# Side-chain swaps in a minibinder against lamprey cellular retinoic acid-binding protein 1-like

The target, cellular retinoic acid-binding protein 1-like from Petromyzontidae: MTNFTGTWKLKTSENFEEYLHTLGVSHVTKKISTCSRPTVHISQDGDNFHIRVSSFRTAESNFTVGQEFEEDGPWQGLRLRSLVKWAGPGKLSCIQRPVSGEGQPIFWTREIVNGDLVLNLTFKNVSCSRVFAKTQETTL

The starting binder, 89 residues long: NNPARAARLASLKANSAELTIIIAELGGKLKRLKTDPEIDPEQLREDLEIVIDIAEDQLKDVKEFGDKKLIKLVKGQIKAFKEILGKVN

In silico complex, binder last:
């Protein structure tokens, strides 16, 4: 089974600005997100994950695959109810629904492809792809 | 115009709320700079330069809008970022 554990640095990003525009995030959020080069720390033990995304801000989530959890969304005041599932060997899929019940769901996938962590985000049929390379600092 | 102006004000306030969160995040990195090996001082300096530019753009927008309270807030945010940057060096 593929293990996502490691420290991952942003390598490439495609269509992220259009995705953020579709989300309707604030001007500051869009500018910060476009300029940032996040580091993603993942700790996985079986179906249990801790993901920490560090840039100008730090976002953390802890989840067990198959168990719903709540987390903060991509803009102020949005709470999401998220469910992560295995979508195949080495691939996670997630659906995130506003806790309020108002609004469209957000989808993401995370997959290990040729040693890289590939994140795809989708909202209202607009998708982006962000590729992260594993850093050697994880072992040291 | 009440609804359009209120929506613009809410947007500008949300921008500043995010800047306040980022001040806390980067200030925390400064405090941990000597004890956390994952914190790169050069990266922290570059991040601060980026957010100062973003905060200057926000100041421009709030000045055009004309809200004195927000103008004062954003000026304080820029000062806070610059103080953190000075301590990284």
């Amino acid at each position: 089974m593929t293990n996502f554990t490691g420290t991952w640095k942003l390598k490439t990003s495609e269509n992220f600005e259009e995705y953020l525009h579709t989300l309707g995030v604030s001007h500051v959020t869009k500018k910060i997100s476009t300029c940032s080069r996040p580091t993603v720390h993942i700790s996985q033990d079986g179906d249990n994950f801790h993901i920490r995304v560090s840039s100008f801000r730090t976002a953390e989530s802890n989840f067990t695959v198959g168990q719903e959890f709540e987390e903060d969304g991509p803009w102020q005041g949005l709470r999401l109810r998220s469910l992560v599932k295995w979508a195949g060997p080495g691939k996670l899929s997630c659906i995130q629904r506003p806790v309020s019940g108002e609004g469209q769901p957000i989808f993401w996938t995370r997959e290990i492809v040729n040693g890289d962590l590939v994140l795809n985000l989708t909202f209202k049929n607009v998708s982006c792809s962000r590729v992260f390379a594993k850093t050697q600092e994880t072992t040291l | 115009n009440n609804p359009a102006r209120a929506a613009r004000l809410a947007s500008l306030k949300a921008n500043s709320a995010e800047l306040t969160i980022i001040i806390a995040e980067l200030g925390g990195k400064l405090k941990r700079l000597k004890t956390d090996p994952e914190i790169d001082p050069e990266q922290l300096r570059e991040d601060l330069e980026i957010v100062i530019d973003i905060a200057e753009d926000q100041l421009k927008d709030v000045k055009e809008f004309g809200d004195k309270k927000l103008i004062k807030l954003v000026k304080g945010q820029i000062k806070a970022f610059k103080e953190i940057l000075g301590k990284v060096n």

The site has two main parts. A target helix presents Val28, Thr29, Lys31, Ile32 and Cys35, just after Ser26 and His27. Nearby, a target loop carries Ser55, Phe56 and Arg57, flanked by strand residues Arg52 and Thr58. The binder lays its first two helices across both parts, and Glu38, in the loop between them, forms a salt bridge with target Arg52.

All structures and changes in binding here are computed, and none has been confirmed by measurement. Each candidate is built on and compared with the baseline, the best design so far.

## A14N and Q58G

With A14N and Q58G, predicted affinity stays about level. The binder's Asn14 only grazes target Ser26, and neither glutamine nor glycine at 58 makes a steady contact. Binder Asp57 loses its salt bridge to target Lys31 at no evident cost. The baseline stands.

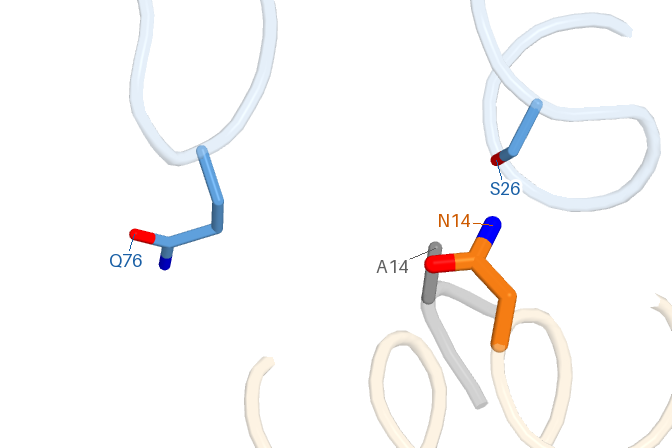
A14N near target Ser26 and Gln76, with the old side chain gray, the new one orange and target residues blue. The close-ups each come from a single predicted structure, whose polar contacts are dashed; the text follows the consensus of the predictions, so the two can differ.

## E18R and D47E

E18R with D47E is predicted to bind about as well as the baseline, and is not kept. In helix 1, Arg18 gives up the glutamate's hydrogen bonds to target Ser26 and Thr29 but packs against Ser26 and Val28. In helix 2, Glu47 retains contact with target Phe56 and also reaches Ser55. Position 18 apparently need not be acidic.

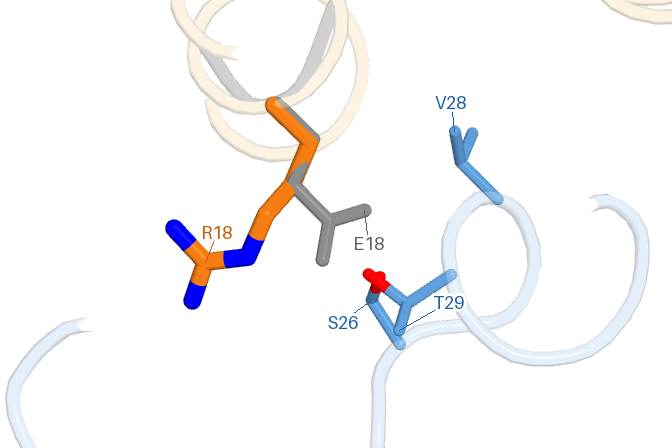
E18R with target Ser26, Val28 and Thr29, the old binder overlaid on the new pose.

## N15S and E18Y

The N15S and E18Y candidate is predicted to bind better. Like the asparagine before it, binder Ser15 rests against target Val28, but it also hydrogen-bonds to that residue's backbone. Tyr18 trades polar bonds for packing against target Thr29, Ile32 and Arg57, its broad ring spanning helix and loop. Either swap could explain the gain, and both enter the baseline.

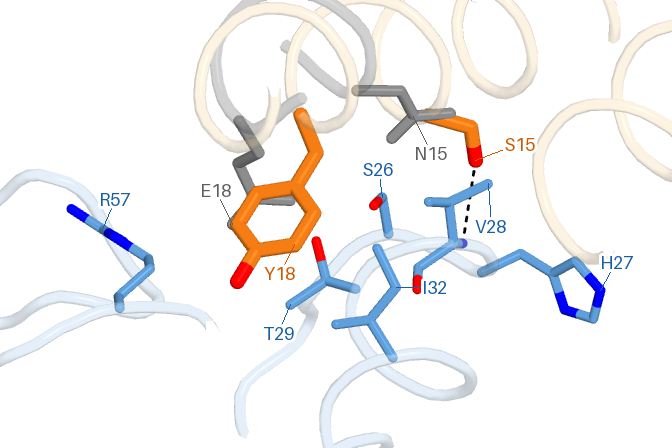
E18Y and N15S with target Val28, Thr29, Ile32 and Arg57.

## S15W and Y18Q

Predicted affinity falls sharply with S15W and Y18Q, and the binder has no reliable modelled placement. Tryptophan may be too bulky where serine nestled against the target backbone, while glutamine removes the ring at 18. Both are discarded.

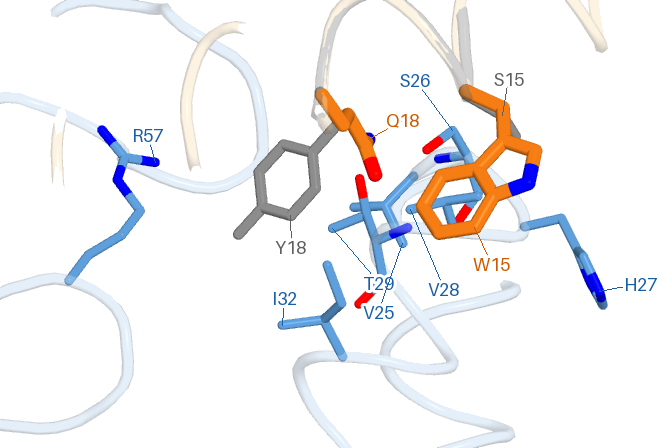
Y18Q and S15W overlaid on the earlier pose, near target His27, Val28, Thr29 and Ile32.

## S11E and Q58F

Together, S11E and Q58F are predicted to boost binding. Binder Ser11 had no steady partner, whereas the longer Glu11 packs against target His27 and hydrogen-bonds to its backbone. In helix 2, Phe58 offers target Val28 a more hydrophobic neighbor than glutamine did, although binder Ile54 loses touch with that valine. This pair joins the baseline, with the credit unresolved.

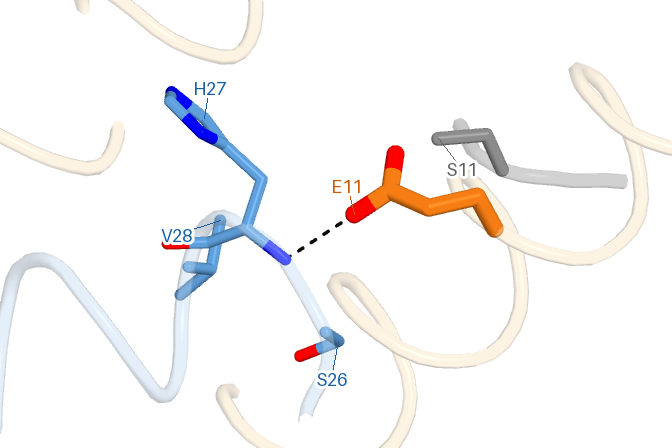
S11E beside target Ser26, His27 and Val28.

## S15F and E25Y

S15F plus E25Y is predicted to bind far worse, and is dropped. Again, a large ring at binder position 15 coincides with an uncertain pose, suggesting crowding. Tyrosine also removes the charge with which the baseline's Glu25 pairs with target Arg57.

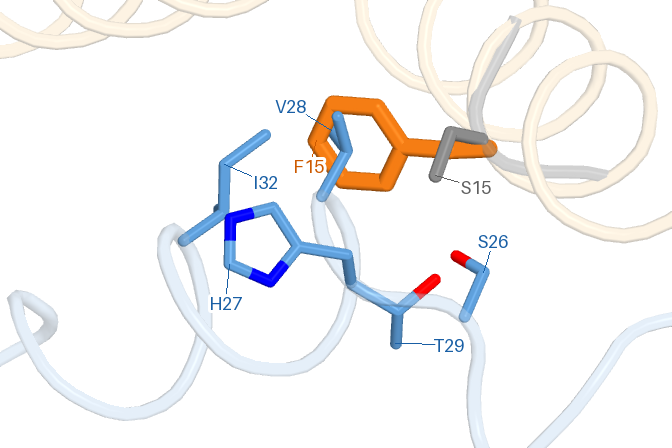
S15F overlaid on the earlier pose, near target Ser26, His27 and Val28.

## E11I, E25F, D47R and I50K

Combining E11I, E25F, D47R and I50K is predicted to diminish binding greatly. Binder Ile11 loses target His27, and Phe25 leaves target Arg57 for Ser55 and Phe56. Arg47 still touches Phe56, but Lys50 keeps only target Cys35. These swaps put hydrophobic groups where polar bonds were and a charge amid nonpolar packing, both plausible costs. None is retained.

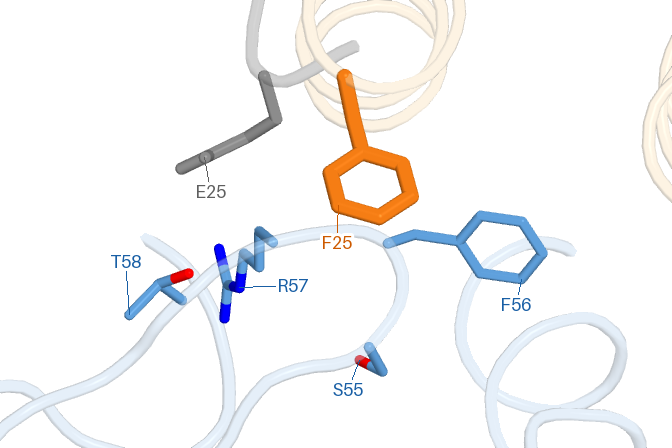
E25F with target Ser55, Phe56, Arg57 and Thr58.

## E11I, A14V, I21Q and E38Q

With E11I, A14V, I21Q and E38Q, predicted affinity falls steeply. Binder Gln21 adds a hydrogen bond to target Arg57, and Val14 merely brushes target Ser26, as alanine did. However, Ile11 and Ser15 lack the baseline's bonds to the target backbone, and neutral Gln38 loses the Arg52 salt bridge. The losses seem to outweigh the gain, and the baseline holds.

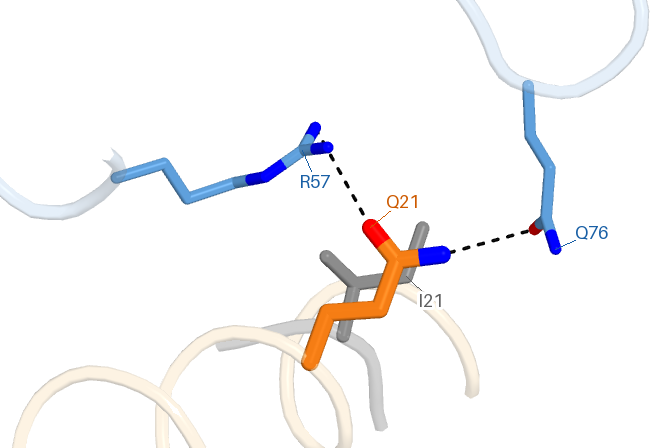
I21Q near target Arg57 and Gln76.

## E11K, Y18F, E38R and I50Q

The candidate carrying E11K, Y18F, E38R and I50Q is predicted to bind much worse. Binder Phe18 preserves most of the tyrosine's packing, but Lys11 loses target His27 and Gln50 loses target Phe56. Arg38 puts a positive charge near target Arg52, probably turning attraction into repulsion. All four are set aside.

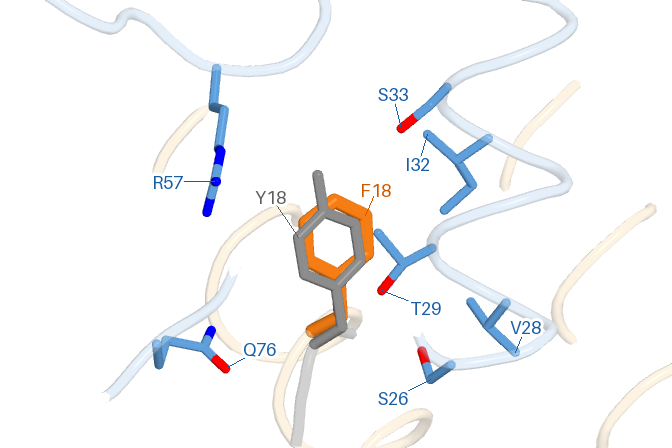
Y18F with target Val28, Thr29, Ile32 and Arg57.

## L19Y, E25D, L26Q and E38T

L19Y, E25D, L26Q and E38T bring a large fall in predicted affinity. Locally they look productive: binder Tyr19 adds packing against target Ile32, Asp25 hydrogen-bonds to target Thr58, and Gln26 bonds to the backbone of target Ser55 and Phe56. Yet the salt bridges from positions 25 and 38 disappear, with Thr38 only hydrogen-bonding to target Arg52. Binder Glu11 and Ser15 also lose their backbone bonds. New hydrogen bonds do not guarantee a better interface, and the baseline remains.

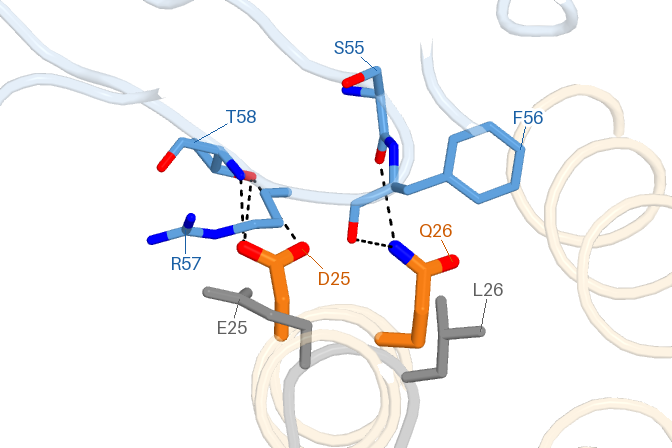
E25D and L26Q with target Ser55, Phe56, Arg57 and Thr58.

## L26V and F58M

L26V with F58M is predicted to diminish binding severely. The binder's shorter Val26 no longer reaches target Phe56, while Met58 still packs against target Val28. These modest contact changes do not fully explain the drop. Neither swap is kept.

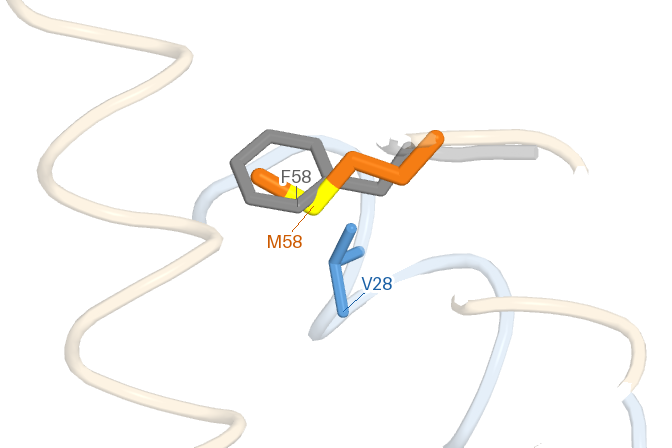
F58M beside target Val28.

## A14V and E25I

Predicted affinity falls a long way with A14V and E25I. Binder Val14 has no steady contact, and Ile25 packs against target Arg57 without being able to pair with its charge. Elsewhere, Glu11 loses its bond to target His27 and Ile50 leaves target Phe56, hinting at a wider shift. The baseline is unchanged.

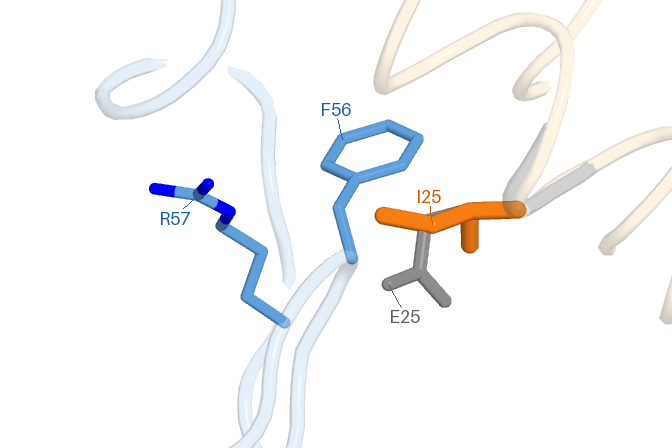
E25I with target Phe56 and Arg57, the old binder overlaid on the new pose.

## Y18T and D47Q

Y18T and D47Q leave predicted affinity roughly unchanged, and the pair is not adopted. Binder Thr18 gives up target Ile32 and Arg57 but hydrogen-bonds to Ser26 and Thr29. Gln47 keeps its packing on target Phe56 and adds a bond to the Ser55 backbone. Polar bonds may be compensating for the missing ring.

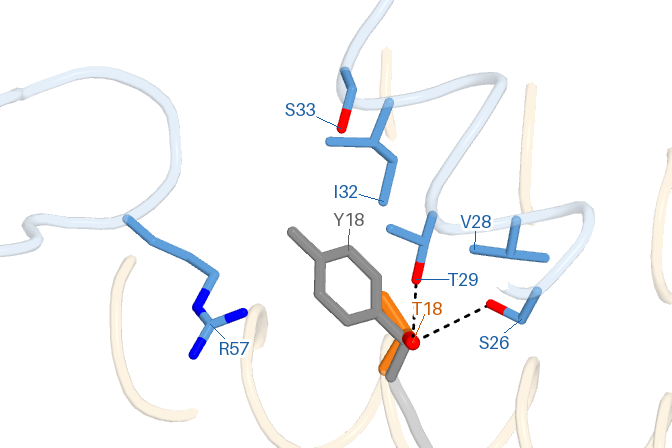
Y18T with target Ser26, Val28, Thr29, Ile32 and Arg57.

## K29R, R45K, D47Q and F81L

Predicted affinity rises with K29R, R45K, D47Q and F81L. Binder Arg29 keeps the lysine's hydrogen bond to the target Ser55 backbone and also reaches target Thr58, as its branched guanidinium group allows. Gln47 again bonds to the Ser55 backbone, and Glu25 gains a bond to Thr58. Positions 45 and 81, the latter in helix 3, make no steady target contact before or after. The richer network around the loop is a plausible cause, though no swap is isolated. All four enter the baseline.

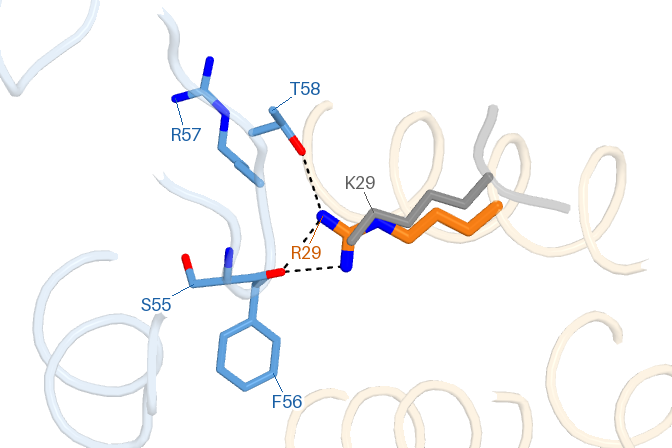
K29R with target Ser55, Phe56, Arg57 and Thr58.

## A10K, E11S, S15N and Q47F

With A10K, E11S, S15N and Q47F, the binder is predicted to bind far worse. Its Lys10 makes no steady contact, and Ser11 loses target His27, although Asn15 picks up that backbone bond. Phe47 adds packing against target Ile32 but cannot bond to Ser55, and its bulk may be why binder Ile50 and Val51 leave target Phe56. The candidate is dropped.

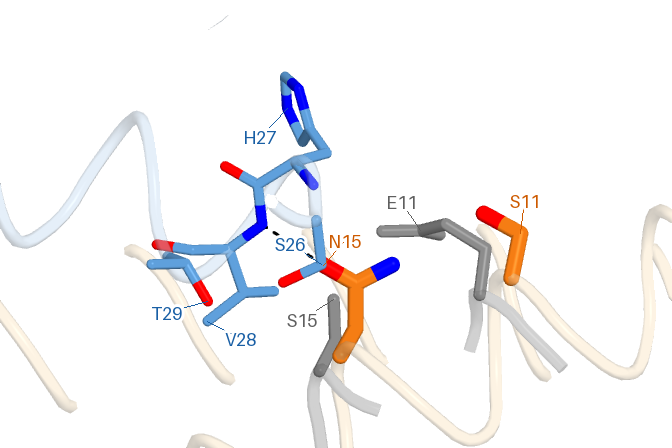
S15N and E11S with target Ser26, His27, Val28 and Thr29.

## E25D and I54V

Shortening two side chains through E25D and I54V is predicted to diminish binding substantially. Binder Val54 keeps target Lys31 and Ile32 and adds Val28. Asp25 retains its charge but bonds to the backbone of target Thr58 instead of its side chain, and binder Arg29 loses its Thr58 bond. Reach may matter as well as charge at 25. The baseline stays.

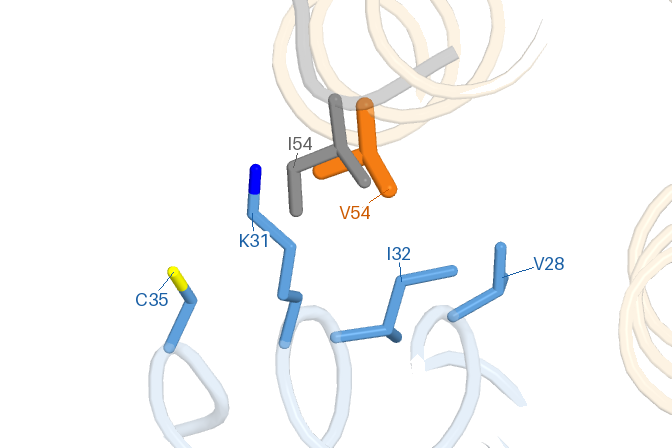
I54V with target Val28, Lys31, Ile32 and Cys35.

## A14Q and I22F

A14Q and I22F make predicted affinity fall sharply. Binder Gln14 only skims target Ser26. Phe22 keeps the isoleucine's contacts with target Phe56 and Arg57 and adds Ile32, but binder Tyr18, one turn away, loses target Val28, Ile32 and Arg57 and meets Trp75 instead. The two rings probably compete for space. Neither swap is kept.

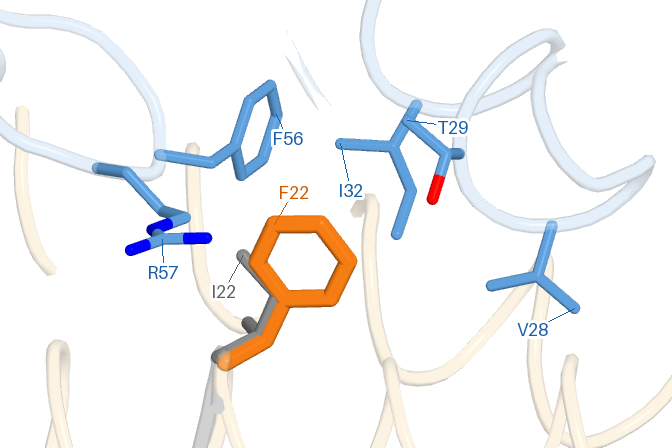
I22F with target Val28, Ile32, Phe56 and Arg57.

## The final design

The best design carries S11E, N15S, E18Y, K29R, R45K, D47Q, Q58F and F81L. It has a confidently modelled interface and is predicted to bind far better than the start.

Its sequence: NNPARAARLAELKASSAYLTIIIAELGGRLKRLKTDPEIDPEQLKEQLEIVIDIAEDFLKDVKEFGDKKLIKLVKGQIKALKEILGKVN

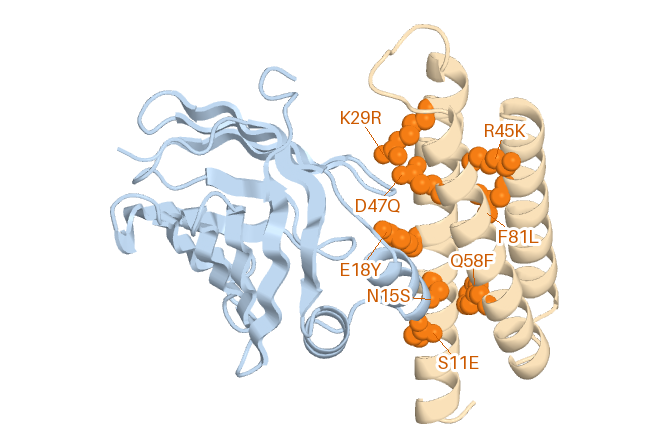
The final complex, target pale blue and binder pale orange, with side chains changed from the start as orange spheres.

## What this target wants from a binder

The predictions favor a closely fitted hydrophobic center over target Val28, Ile32 and Phe56, supplied by binder Leu19, Ile22, Ile50, Val51, Ile54 and Phe58. Tyr18 bridges the target helix and loop, although threonine there is tolerated alongside D47Q.

Around this center, they favor polar side chains of the right reach. Binder Glu11 and a small Ser15 engage the backbone of target His27 and Val28. Glu25 lies against target Arg57, while Arg29 and Gln47 bond to the Ser55 backbone and Glu25 and Arg29 share Thr58. An acidic residue at 38 complements target Arg52.

The predictions disfavor large rings at binder positions 15, 22 and 47, polar or charged residues at 50, and replacing the glutamates at 11, 25 or 38. Because every candidate combines swaps, these preferences are inferences from patterns rather than isolated effects.